Designing a minibinder for a bS18 alanine acetyltransferase

Our target is the [ribosomal protein bS18]-alanine N-acetyltransferase from Novosphingopyxis: MEIIEKSFPAEFGEAWNARQLESMLALPSVDTLLARQDHRLSGFAISRRIFDECELLLIAVDPEFRRMGVGGLLLEHMISQSRDALVAKVFLEMREGNIAQALYSKFGFKPIGRRAQYYRGNDGECHDAVTLAVIL

We start from this 71-residue minibinder: MLEELLKIVEESKSFEELEEKLFKFLDEHKDASDSELIDLMFGVIDKVQEKYPEVDAFEVIRIFSFHINPN

Structure prediction before any mutation:
Amino acid sequence: MEIIEKSFPAEFGEAWNARQLESMLALPSVDTLLARQDHRLSGFAISRRIFDECELLLIAVDPEFRRMGVGGLLLEHMISQSRDALVAKVFLEMREGNIAQALYSKFGFKPIGRRAQYYRGNDGECHDAVTLAVIL
Amino acid sequence: MLEELLKIVEESKSFEELEEKLFKFLDEHKDASDSELIDLMFGVIDKVQEKYPEVDAFEVIRIFSFHINPN
């Protein structure tokens, strides 16, 4: 695991206690990246290695650090680590229409699949899932 | 919101049913901040794994990730 460090914020990072983080790190092939600014956790990314592929499960950015490029920094670092580890492909799943697609597109992620009616919302509406990937 | 989520886990009869209910719960709370959703995610993982020991934390994270966006 590599850490991108500037600071650790109490509001965001204290929801992550040491036990929960250690439990995540004990899972096979799990990688966690933390971004800090001014002793505050500004964001984090969680990914899992599956053979020669890496699945990006989550990028989260603290609202107080929005529009500061934290998500892009985390993604850039994760891709660099994956390339160094000889990962052939990084992929992720997201809800169709998620505005985060613009961020992923900047790093070369492209749609490779779609699952119609993947899950049903609270009013009975079905939602599609999109798989994005970047070849390394 | 955590108490409601823990009750959903407790009352579920299978992980498939829980997954469906979690998606509905998250859609009902689509206006919640990413920070709130992340707190809920970590707050519920232990309870899910207690009831469904075969489920790893990755499955719970994946469900929540559909509703969390990087800025």

The site centres on hydrophobic strand residues of the target, including L57, L58 and A60, against which the binder lays its third and fourth helices and its tail. Nearby are the target's charged R48, E55 and E93, while the binder's second helix reaches the stretch from target Y118 to D123.

All structures and binding changes here are computer predictions, not laboratory measurements. Each round mutates the best design so far, which we call the baseline.

Round 1. S35→D + N69→D scores level with the baseline. In the third helix, D35 rests against target P63 but also nears the negative charge of target D62. In the tail, D69 forms a salt bridge with target R67. The effects may cancel, or both may be small, and we keep neither mutation.

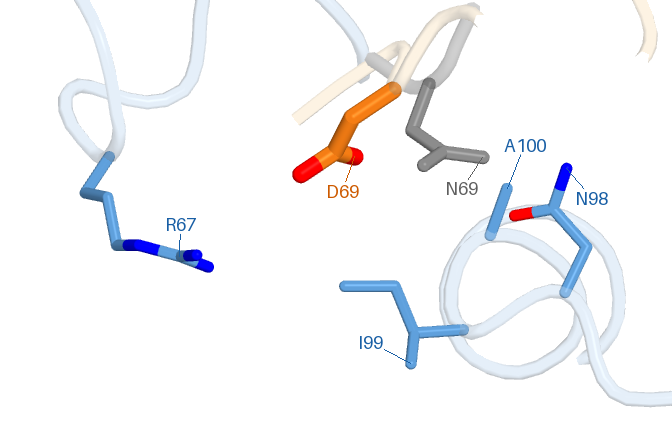
N69→D, with the old side chain in gray, the new one in orange, and target R67, N98, I99 and A100 in blue. Dashes in these pictures mark polar contacts in a single prediction; only those that persist from model to model count as bonds in the text.

Round 2. F66→T, in the fourth helix, leaves predicted binding about the same and is set aside. Threonine gives up the ring's contacts with target Y118, Y119 and A129, but its backbone now hydrogen-bonds to target R95 and N98. Those bonds, along with shifts elsewhere in the interface, may compensate.

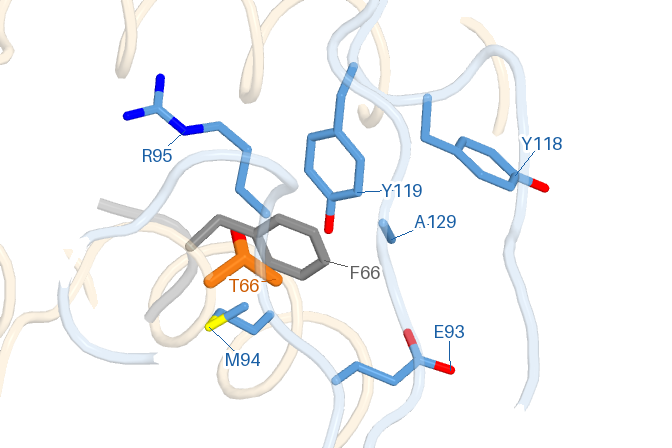
F66→T beside target E93, M94, R95, Y118 and Y119.

Round 3. I68→A comes out behind in the prediction. This tail isoleucine lies against target L58 and A60, and with alanine the binder cannot be placed reliably. A lone methyl group is probably too small to cover that hydrophobic patch.

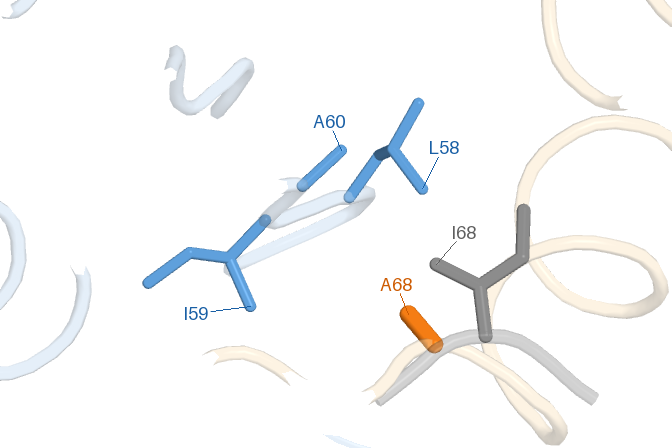
I68→A with target L58, I59 and A60.

Round 4. R62→E underperforms in silico, leaving the binding mode uncertain. The arginine, in the fourth helix, only grazes target E55, L57, E93 and Y118. But two of those are acidic, so reversing the charge plausibly introduces repulsion.

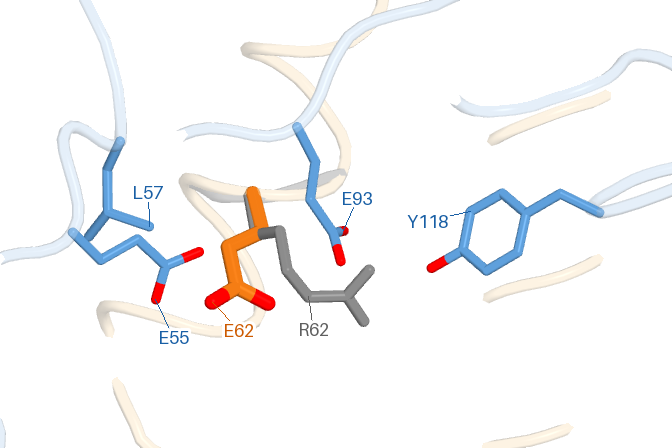
R62→E laid onto the baseline pose, near target E55, L57, E93 and Y118.

Round 5. D56→E + S65→V is predicted to bind worse, and no dependable complex emerges. In the baseline, loop residue D56 pairs with target R48, while S65 touches target L58 and hydrogen-bonds to the backbone of target L57. Valine has no hydroxyl for that bond and glutamate lengthens the acid, so either could be responsible.

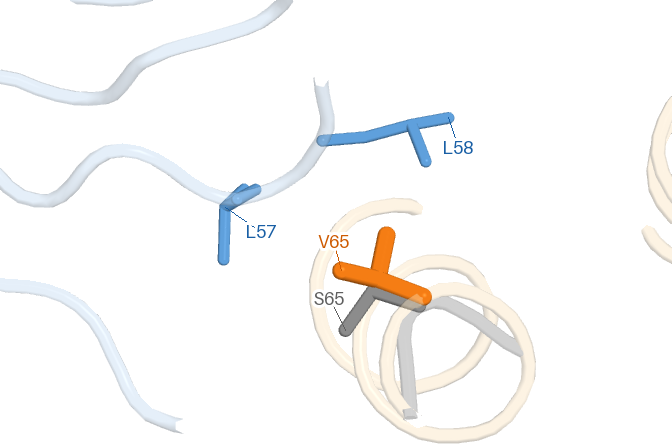
S65→V overlaid on the baseline pose, beside target L57 and L58.

Round 6. N69→D, now alone, makes no appreciable difference to the prediction. Faint contacts with target N98 and A100 give way to packing against target I99, and the salt bridge from round 1 does not recur. The baseline stands.

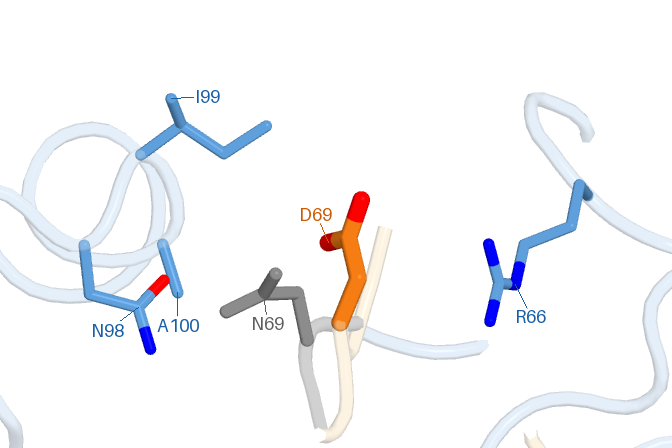
N69→D near target R66, N98, I99 and A100.

Round 7. D39→G + I61→T roughly ties with the baseline and is not kept. D39 merely brushes target A15, so glycine has little contact to lose. In the fourth helix, T61 holds on to target L58 and trades target M24 for L57, suggesting that a smaller branched side chain can serve here.

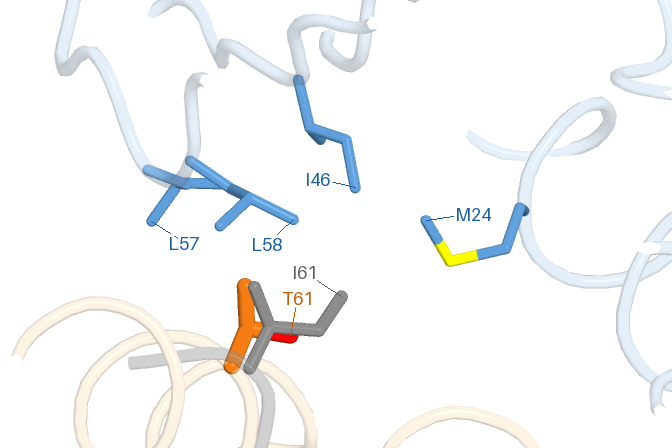
I61→T among target M24, I46, L57 and L58.

Round 8. With K24→H + N71→V, predicted binding is essentially unchanged. Both original residues hardly engage the target. H24 now hydrogen-bonds to the backbone of target R120, and the terminal V71 meets target I99, A100 and L103. Some packing disappears elsewhere, perhaps offsetting these additions, and we leave the pair behind.

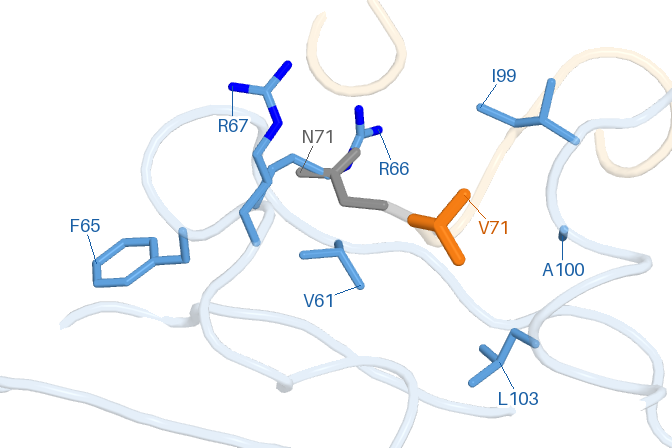
N71→V with target R66, R67, I99, A100 and L103.

Round 9. F42→L + R62→V scores below the baseline, without a trustworthy pose. The pair removes a third-helix ring from target W16 and Q20, and a positive charge from the vicinity of target E55 and E93. We cannot separate the two losses.

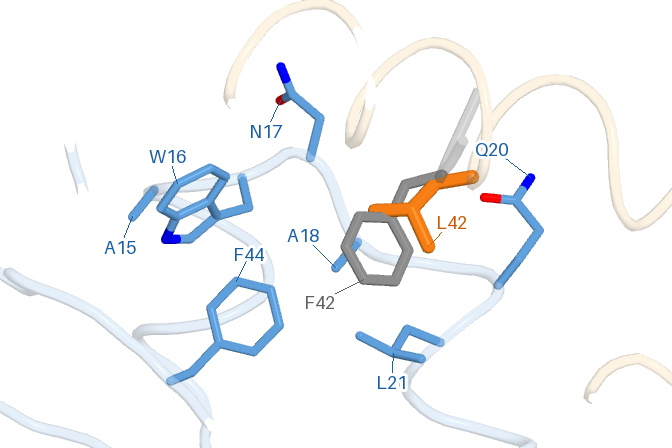
F42→L laid onto the baseline pose, near target W16, Q20 and F44.

Round 10. H67→F outperforms the baseline in silico. At the end of the fourth helix, histidine only skims target R95 and Y119, whereas phenylalanine settles against that tyrosine. A less polar ring probably makes a better partner for its aromatic surface. We carry F67 forward.

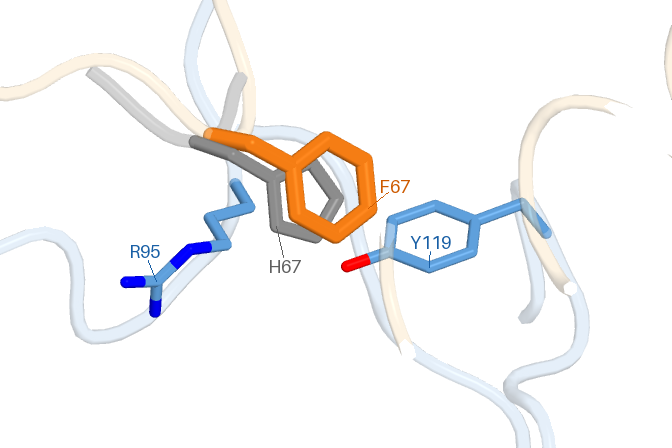
H67→F beside target R95 and Y119.

Round 11. D27→L + F58→M falls behind this new baseline in the prediction. In the second helix, D27 touches target G121 and hydrogen-bonds to the backbone of target N122; leucine contacts target H127 instead. M58 retains the ring's partners, target V30, R48 and L57, and adds target I46. Binder F66 and P70 also lose some packing, so several causes are possible.

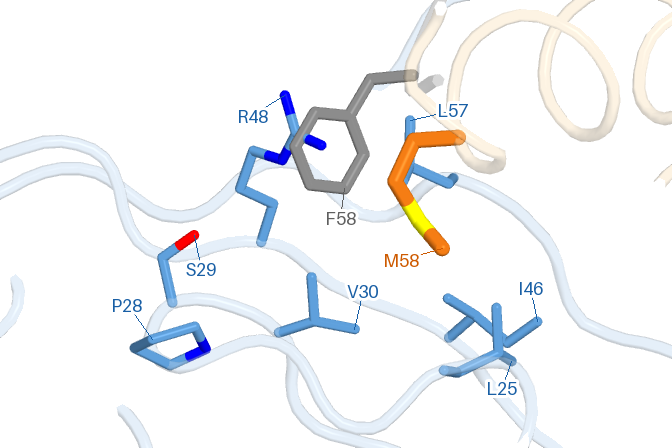
F58→M among target V30, I46, R48 and L57.

Round 12. D27→Y is predicted to bind worse. Tyrosine reaches target Y119 and H127 but, like leucine, forfeits the bond to target N122. That hydrogen bond appears to matter more than extra bulk, even though the aspartate sits near the like charge of target D123.

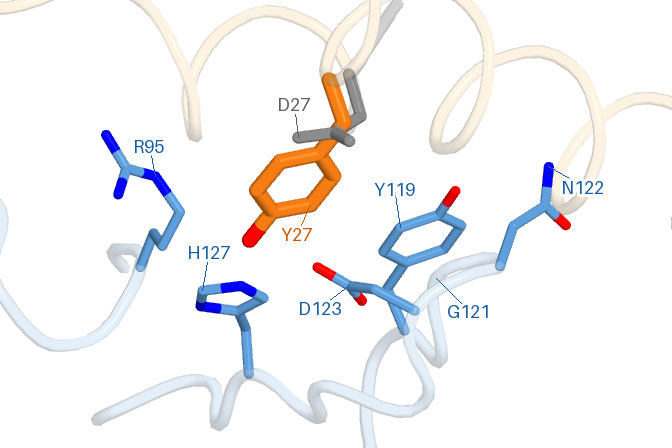
D27→Y with target Y119, G121, N122, D123 and H127.

Round 13. F42→I + R62→H scores on a par with the baseline, which stays. Isoleucine keeps target Q20 but loses target S23 and M24. R62, which in this baseline forms a salt bridge with target E55, yields to a histidine that hydrogen-bonds to target E93 and Y118. One polar interaction may be standing in for another.

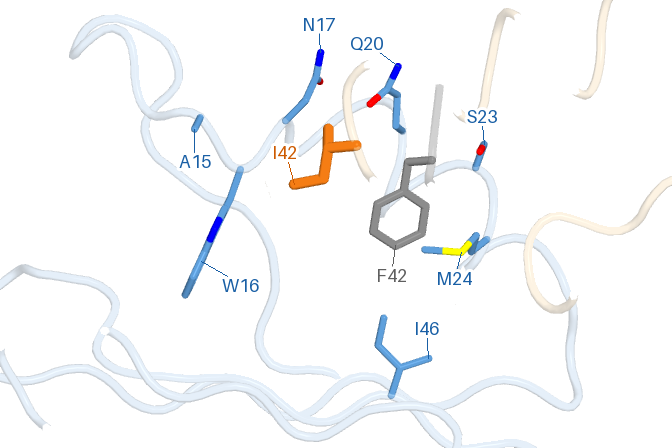
F42→I near target W16, Q20, S23 and M24.

Round 14. E28→R has little effect on predicted binding and is not adopted. Both side chains touch target N122 from the second helix, and arginine adds a hydrogen bond to it. This position seems to accept either charge.

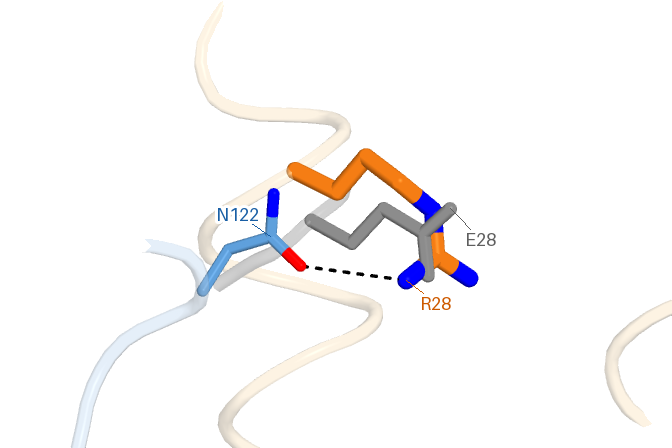
E28→R beside target N122.

Round 15. I38→V + F58→Y comes out far ahead in the prediction. In the third helix, valine stays against target W16 and F44 while letting go of target A60. In the fourth, tyrosine loses target V30, keeps target R48 and L57, and adds a hydrogen bond to that arginine. A ring with a hydroxyl plausibly suits this partly charged surface, though neither mutation is tested alone. Both enter the baseline.

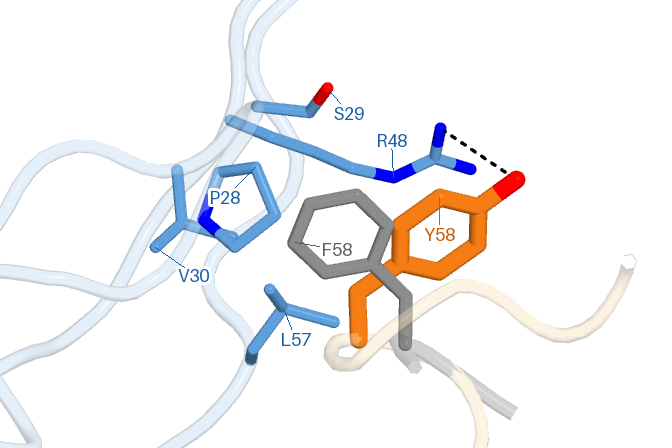
F58→Y with target S29, V30, R48 and L57.

Round 16. M41→W + R62→L scores far below the baseline, and the binder finds no convincing placement. Beforehand, third-helix M41 rests on target L58, and R62 lies along target L57 and pairs with target E55. Tryptophan may crowd the centre of the interface, while leucine cannot supply the salt bridge.

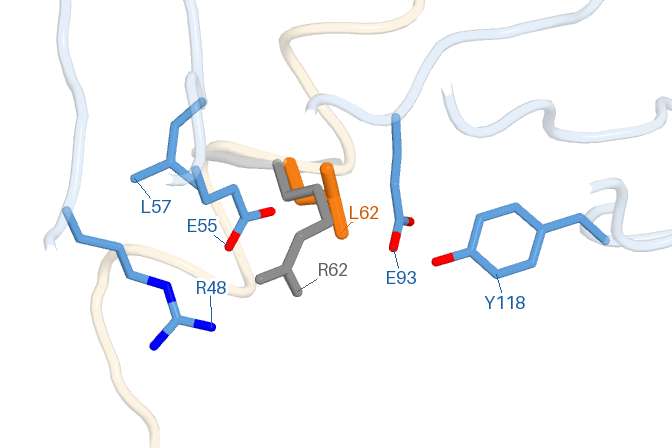
R62→L overlaid on the baseline pose, near target R48, E55, L57 and E93.

Round 17. F42→N + S65→Y underperforms by a wide margin in silico, with no reliable structure to inspect. In the baseline, F42 covers target S23, M24 and F44, a largely nonpolar patch that asparagine should suit poorly. S65 sits close against the backbone of target L57, where tyrosine may not fit. Either change could explain the drop.

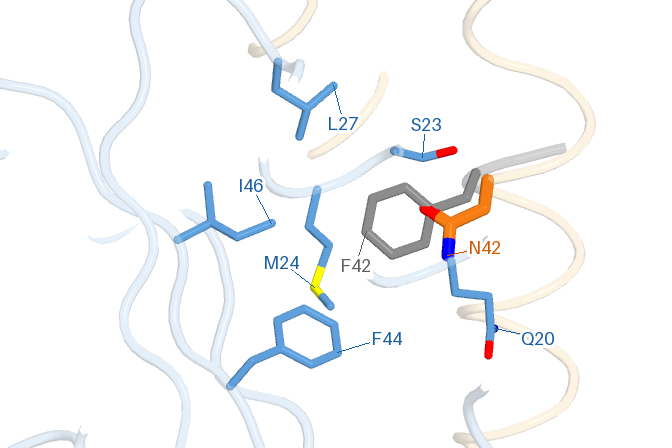
F42→N laid onto the baseline pose, among target Q20, S23, M24 and F44.

Round 18. D34→N + N69→D is predicted to bind better, and we keep both. In the third helix, N34 exchanges a salt bridge with target R66 for a hydrogen bond to the backbone of target V61 and contact with target P63. D69 loses the packing against target I99 and makes only glancing contacts. Its neutral showing in round 6 points toward N34, but that was on a different baseline.

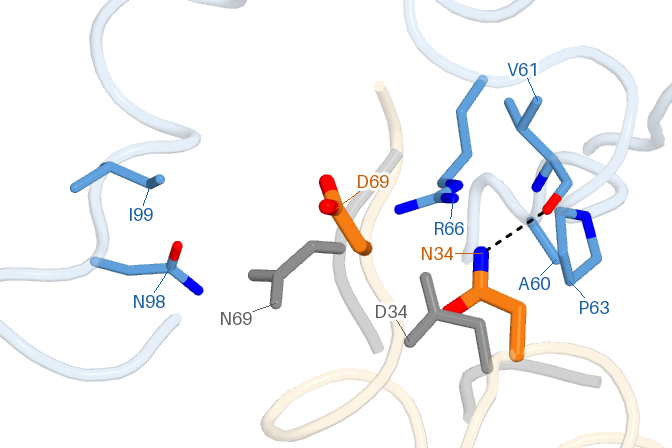
D34→N + N69→D with target V61, P63, R66 and I99.

The best design therefore carries D34→N + I38→V + F58→Y + H67→F + N69→D. It has a confidently modelled interface and is predicted to bind far better than the start: MLEELLKIVEESKSFEELEEKLFKFLDEHKDASNSELVDLMFGVIDKVQEKYPEVDAYEVIRIFSFFIDPN

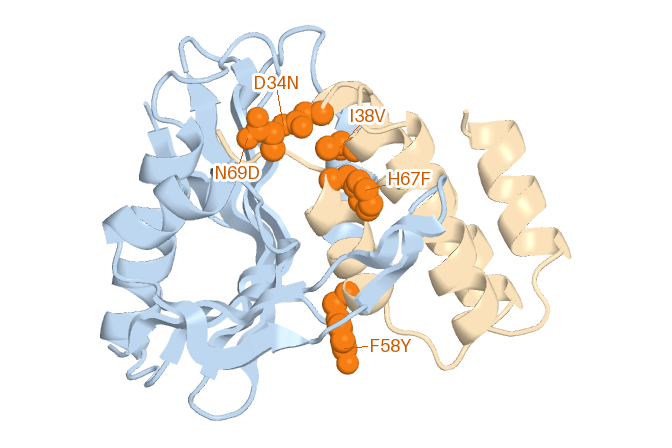
The final complex, with the target in pale blue, the binder in pale orange and the mutated side chains as orange spheres.

So what does this target want? The predictions favor hydrophobic cover for its strands, supplied by binder V38, M41, F42, I61 and I68, with the clearest evidence at I68. They favor phenylalanine at binder position 67, against target Y119, and tyrosine at 58, against target R48, in combination with valine at 38. Binder F66 has broad contacts, yet threonine does about as well there.

They also favor compact polar side chains that reach the target's backbone: binder D27 and, on evidence from paired mutations only, S65 and N34. Binder position 62 appears to need a polar partner for the target's glutamates, such as arginine or histidine.

The changes to avoid in the binder are an acid at 62, alanine at 68 and bulky replacements at 27. Less certainly, the predictions also disfavor aliphatic residues at 62, larger side chains at 41 or 65, and a small polar one at 42.